Engineer: The target is a hemerythrin-like domain-containing protein from Flavobacteriaceae: METKPRYIEWISPEEMHKATLSWISELKFVRDEQLFLNGLVKSFTSELIEHNIYDKSKEIVGAILDAENEQNALLKQVEVHENQLEIMIDDVDQPKMEKAYRDSHLELMKLMGSYLEGYRALKRELFNLLSEIIKKEKQNRLLN

The starting minibinder has 64 residues: SMSKAEKLIRIGTFLVIWLKDPEELDKLISLAEKDIEKYEDPEEKAYGKKKLEKLKKKVEKKKQ

Co-folded model of the target and the binder:
Amino acid sequence: METKPRYIEWISPEEMHKATLSWISELKFVRDEQLFLNGLVKSFTSELIEHNIYDKSKEIVGAILDAENEQNALLKQVEVHENQLEIMIDDVDQPKMEKAYRDSHLELMKLMGSYLEGYRALKRELFNLLSEIIKKEKQNRLLN
Amino acid sequence: SMSKAEKLIRIGTFLVIWLKDPEELDKLISLAEKDIEKYEDPEEKAYGKKKLEKLKKKVEKKKQ
């Protein structure tokens, strides 16, 4: 009978490898998508500095800049982690090395989860703000 | 980790890249000034004003 959650105590090297490759793929996709988000900011910069929008847009633009820095740093960490996995697989008789690697993997799992959750929220906030801007523009035309 | 003032100036510097109208550039500076004046910590406020002066110079150069 199992008394502990299996995914916490037992991440096989194969499972760690698959997860690490998935993280690299996800982070590269985020990088490409962030170029698009920067393009949206460029396109709406004049509207983003309007008095009644500025407080919200300031927070969102700041979060976009933070997300870019975090993606870059996290991708480097995950790529190093993948390289270290290949070394560990070649020498599985080093229990201290295996535990340190597994502990690092669990830390990266938390960082990846937190980053992706925050990034999804950031996208929602940006699109909600832009929708608000477009709606106000449409209302102004109807009143004139 | 970055201070409030450092974050604000980073955001302002980024937005300056895309603004071309001198009135919009002045509006951005005014908004940043108002934010810095709201800071409770006198050292943070003084630092923010110093950094904002550098951003103002960048804006004036861009207007030329």

Where do they meet?

Analyst: On a mostly helical patch of the target. Binder helix 1 lies against target V41, K42, T45, K58, V61, G62, L65 and D66, while helix 2 reaches target S46, I49, E50, Y54, D55 and K58. All structures and binding outcomes here are computed, with no experimental support. Each design is compared with its parent, the best one so far.

Engineer: Is W18->A likely to gain or lose affinity?

Analyst: Likely to lose a great deal. In helix 1, binder W18 rests against target K42 and T45. With alanine there is no reliable bound pose, perhaps because a lone methyl offers those residues too little contact.

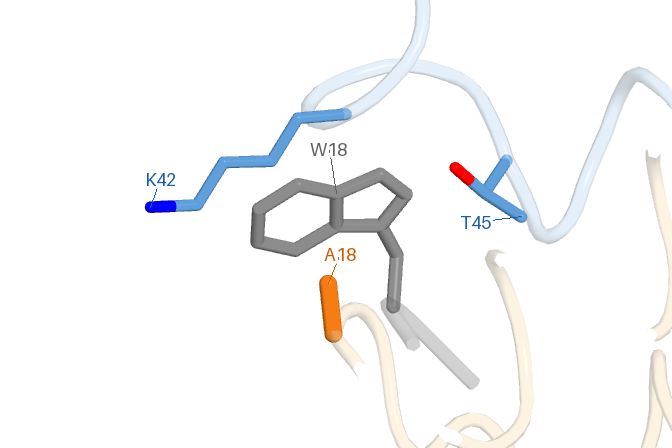
W18->A overlaid on the parent's pose, with the old side chain gray, the new one orange and target K42 and T45 blue. Each close-up shows one of several predicted models, with close polar atoms joined by dashes; the discussion ignores those that don't recur across predictions.

Engineer: Does R10->E make it bind better?

Analyst: No, predicted binding is far worse. Binder R10, in helix 1, touches target L65 and forms a salt bridge with D66. Glutamate would face that aspartate with a like charge, which may explain why the complex becomes uncertain.

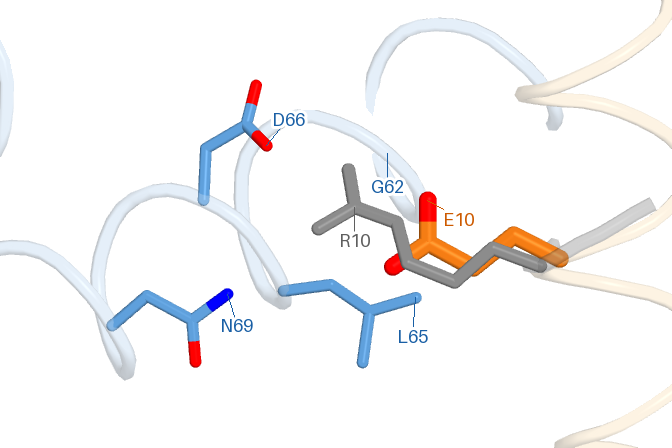
R10->E on the parent's pose, beside target G62, L65, D66 and N69.

Engineer: Is D35->K an upgrade or a downgrade?

Analyst: A large predicted downgrade. Binder D35, in helix 2, hydrogen-bonds to target Y54 and pairs with K58, despite lying near the acidic D55. Lysine gives no dependable pose. Repulsion from target K58 plausibly outweighs any attraction to D55.

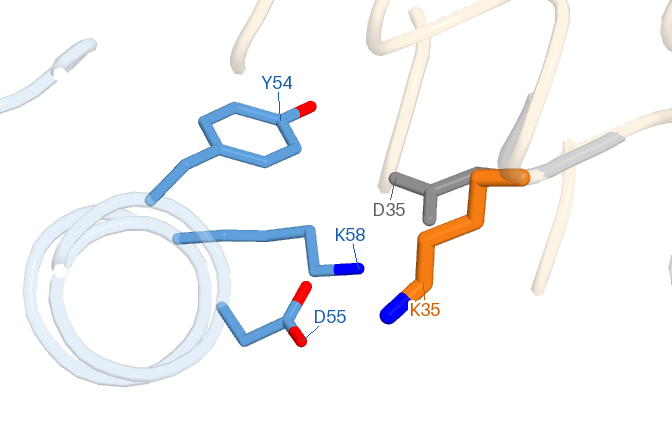
D35->K on the parent's pose, beside target Y54, D55 and K58.

Engineer: What would you anticipate from D35->P?

Analyst: A steep decline in predicted binding, with no convincing complex. Proline can reproduce neither the hydrogen bond to target Y54 nor the salt bridge to K58, and it may also distort binder helix 2.

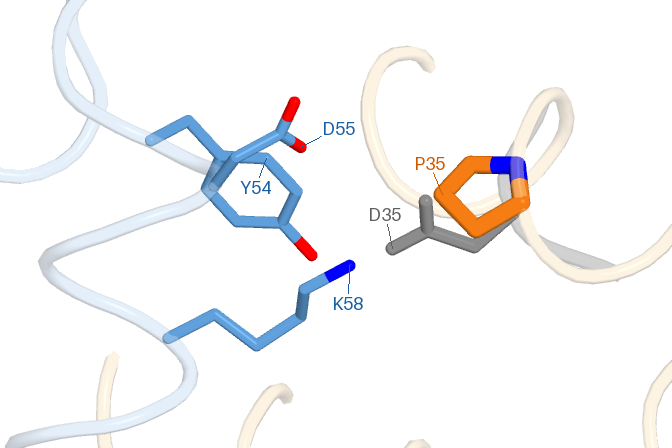
D35->P on the parent's pose, with target Y54, D55 and K58.

Engineer: Tell me what W18->Y does to affinity.

Analyst: It leaves predicted affinity about the same, so the parent stays. Tyrosine lies against target K42 and T45 as tryptophan does, suggesting that this contact does not need the full indole ring.

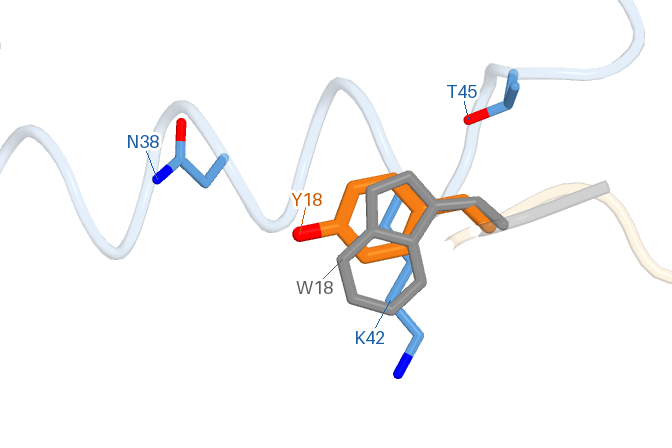
W18->Y beside target N38, K42 and T45.

Engineer: Does W18->N/E24->N favour or disfavour binding?

Analyst: It favours binding in the prediction, and this design becomes the parent. Binder N18 keeps the contacts with target K42 and T45 and adds a hydrogen bond to T45, a natural partner for an amide. In helix 2, N24 still touches target I49 but gives up E24's packing and hydrogen bond with S46. Binder L19 now meets that serine. Since the mutations come together, neither can take the credit alone.

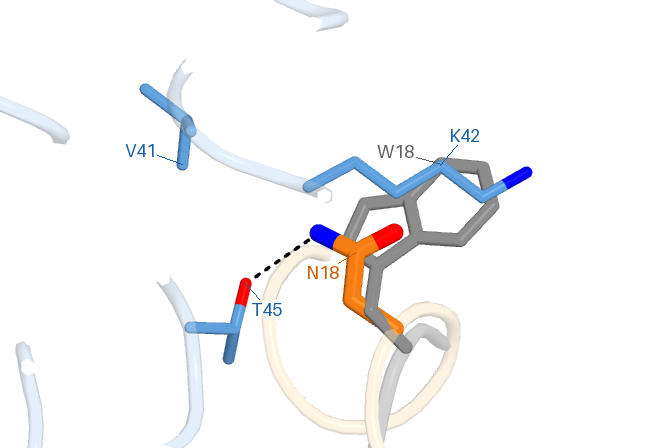
W18->N beside target V41, K42 and T45.

Engineer: Assess whether D35->E is likely to gain or lose affinity.

Analyst: Likely to lose heavily. The charge is unchanged, yet the binder can no longer be placed with confidence. Aspartate's links to target Y54 and K58 may depend on its shorter reach.

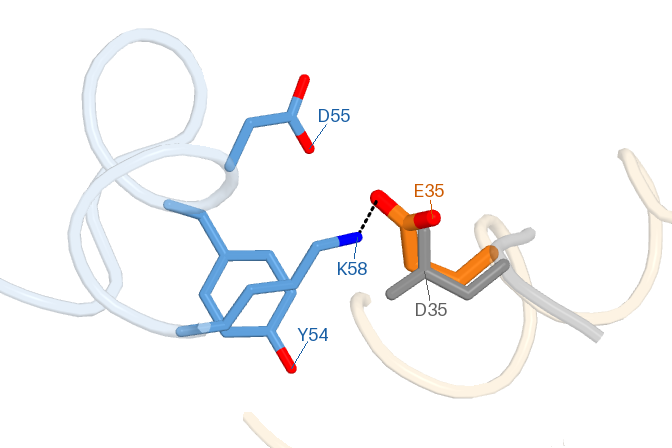
D35->E beside target Y54, D55 and K58.

Engineer: Quick question: does K34->M improve binding?

Analyst: No, it is predicted to bind worse. Neither side chain at this helix 2 position touches the target consistently, but the pose shifts. Binder I11 leaves target K58 and V61, binder R10 trades packing on L65 for G62, and binder T13 meets V61 and L65. The contacts do not explain why it moves.

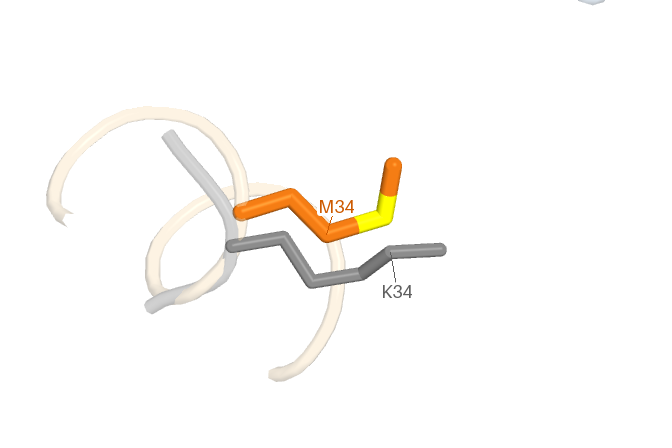
K34->M with the parent overlaid on the new pose and no target residue near enough to draw.

Engineer: For binding, is I11->V an upgrade or a downgrade?

Analyst: A large predicted upgrade, and it is carried forward. In helix 1, binder I11 touches target K58, V61 and G62. Valine keeps K58 and V61 but withdraws from G62, whose backbone gains a hydrogen bond from binder R10. The smaller side chain may let the helix settle more favourably there.

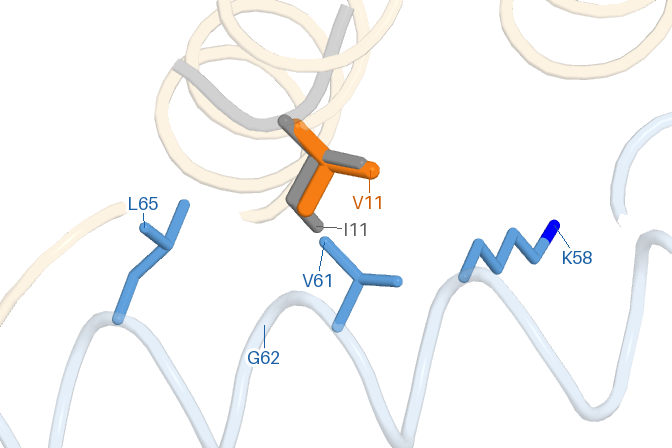
I11->V beside target K58, V61, G62 and L65.

Engineer: What outcome would you expect from K27->G/L31->R?

Analyst: A sharp predicted decline. Both helix 2 residues lean on target I49, with binder K27 also pairing with target E50 and binder L31 touching Y54. Glycine removes the salt bridge, arginine brings charge to a hydrophobic contact, and no reliable pose remains. Either mutation could be responsible.

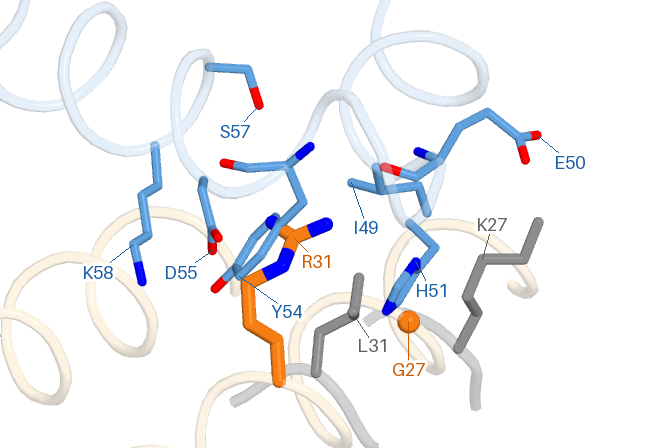
K27->G/L31->R on the parent's pose, with target residues including I49, E50 and Y54.

Engineer: What does L15->V do to affinity?

Analyst: It lowers predicted affinity greatly. Binder L15, in helix 1, sits against target T45, and valine leaves the docking uncertain. Being shorter and branched nearer the backbone, it may fall short of the threonine or support the helix less well.

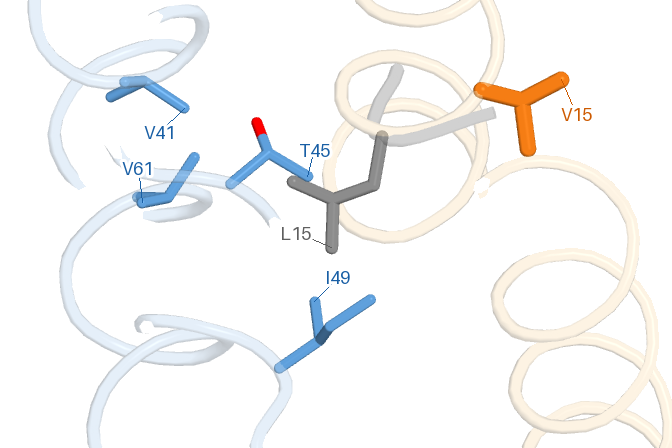
L15->V beside target V41, T45, I49 and V61.

Engineer: Comment on whether L28->E favours or disfavours binding.

Analyst: It strongly disfavours modelled binding. In this parent, binder L28 on helix 2 contacts target I49. Glutamate yields no trustworthy complex, probably because burying a carboxylate against isoleucine is costly.

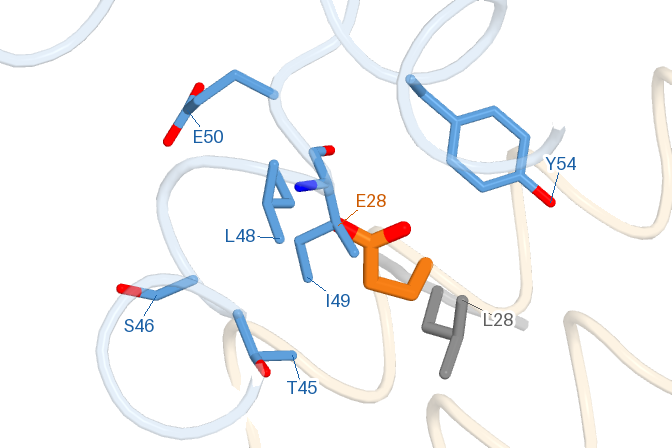
L28->E on the parent's pose, with target residues including I49, E50 and Y54.

Engineer: Is L8->K/R10->G likely to gain affinity or lose it?

Analyst: Likely to lose a lot. In helix 1, binder L8 only grazes target Y54 and K58, and lysine makes no lasting contact. G10 merely brushes K58, giving up arginine's interactions with target G62, L65 and D66. The binder shifts: its V11 leaves target K58 and V61, its F14 trades L65 for T45, and its M2 and T13 reach L65 and V61 respectively. Losing arginine is a plausible cause, though the mutations are not separated.

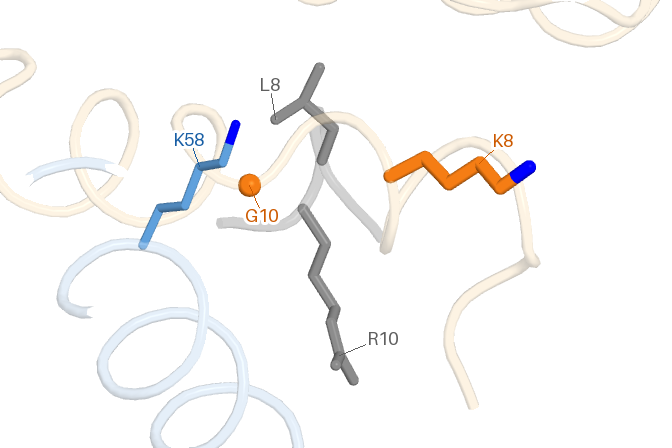
L8->K/R10->G near target K58, with the parent overlaid on the new pose.

Engineer: Does L19->E/L31->S make it bind better?

Analyst: No, predicted binding is much worse, and the pose is unresolved. Binder L19, in the loop, covers target T45, S46 and I49, while binder L31 meets I49 and Y54. Both replacements are polar, so together they probably strip hydrophobic cover from around I49.

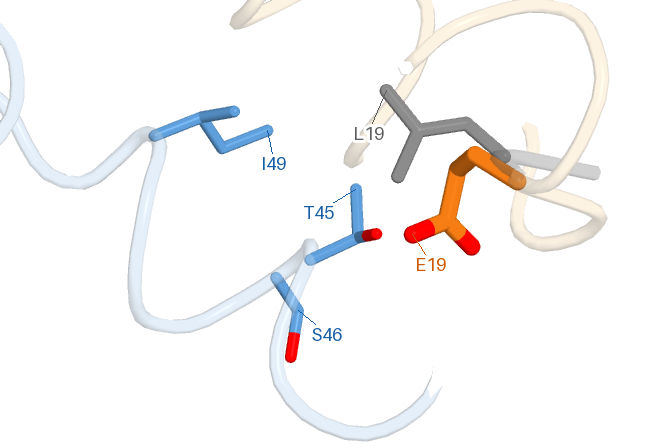
L19->E beside target T45, S46 and I49.

Engineer: Is N18->H/D35->I an upgrade or a downgrade?

Analyst: A severe predicted downgrade, without a dependable pose. Histidine may not reproduce binder N18's hydrogen bond to target T45, and isoleucine cannot keep binder D35's salt bridge with K58. The other D35 replacements make that position a suspect, but histidine's share is unknown.

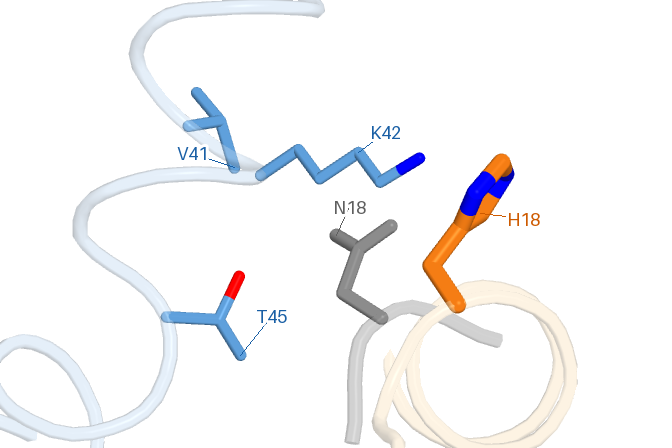
N18->H on the parent's pose, beside target V41, K42 and T45.

Engineer: What would you anticipate with A32->L?

Analyst: A predicted improvement, making this the parent. Alanine and leucine alike only skim target Y54 from helix 2. Binder D35, however, now packs against Y54 and regains a hydrogen bond to it, while binder L19 loses target I49. The benefit may be indirect, with leucine adjusting how the helix meets the tyrosine.

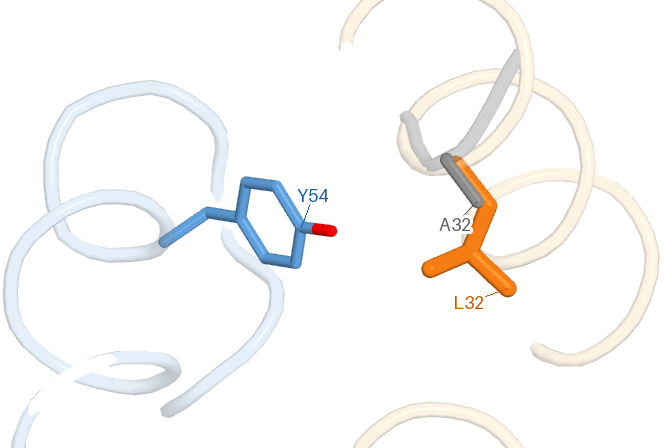
A32->L beside target Y54.

Engineer: Tell me what F14->S/N18->D does to affinity.

Analyst: It lowers predicted affinity sharply. In helix 1, binder F14 spans target V41, V61 and L65, whereas serine scarcely reaches V61 and L65. D18 still touches target K42 and T45 but lacks asparagine's hydrogen bond. Binder L19 recovers I49, and binder D35 stops packing against Y54. The uncovered hydrophobic patch and the missing hydrogen bond could both contribute.

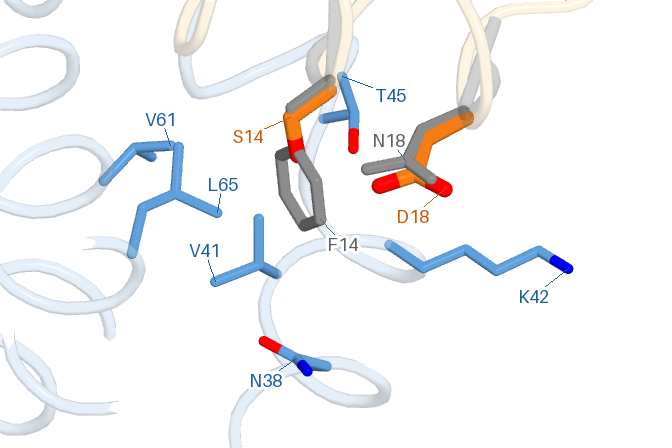
F14->S/N18->D beside target N38, V41, K42, T45, V61 and L65.

Engineer: Which design is best overall?

Analyst: The one carrying I11->V/W18->N/E24->N/A32->L, which has a confidently modelled interface and far better predicted binding than the start: SMSKAEKLIRVGTFLVINLKDPENLDKLISLLEKDIEKYEDPEEKAYGKKKLEKLKKKVEKKKQ

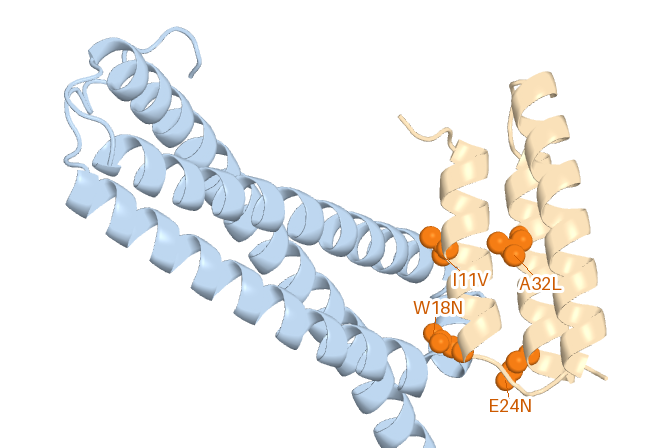
The final complex, with the target pale blue, the binder pale orange and side chains that differ from the start as orange spheres.

Engineer: What does this target want from a binder?

Analyst: On binder helix 1, the predictions favour arginine at 10 for target D66 and the G62 backbone, a compact valine at 11 against K58 and V61, and leucine at 15 against T45. Phenylalanine at 14 over the hydrophobic patch and a hydrogen-bonding asparagine at 18 also look favourable, though that evidence comes from paired mutations.

Further along, they favour leucines at binder 19, 28 and 31 to cover target T45, S46, I49 and Y54, with only 28 changed in isolation. Leucine is preferred to alanine at 32, and aspartate at 35 suits target Y54 and K58. The best design also has N24 against target I49 and K27 paired with E50.

They argue against reversing the charge at binder 10, trimming 15 to valine or 18 to alanine, putting methionine at 34, making the hydrophobic contacts polar, and replacing D35, even with glutamate.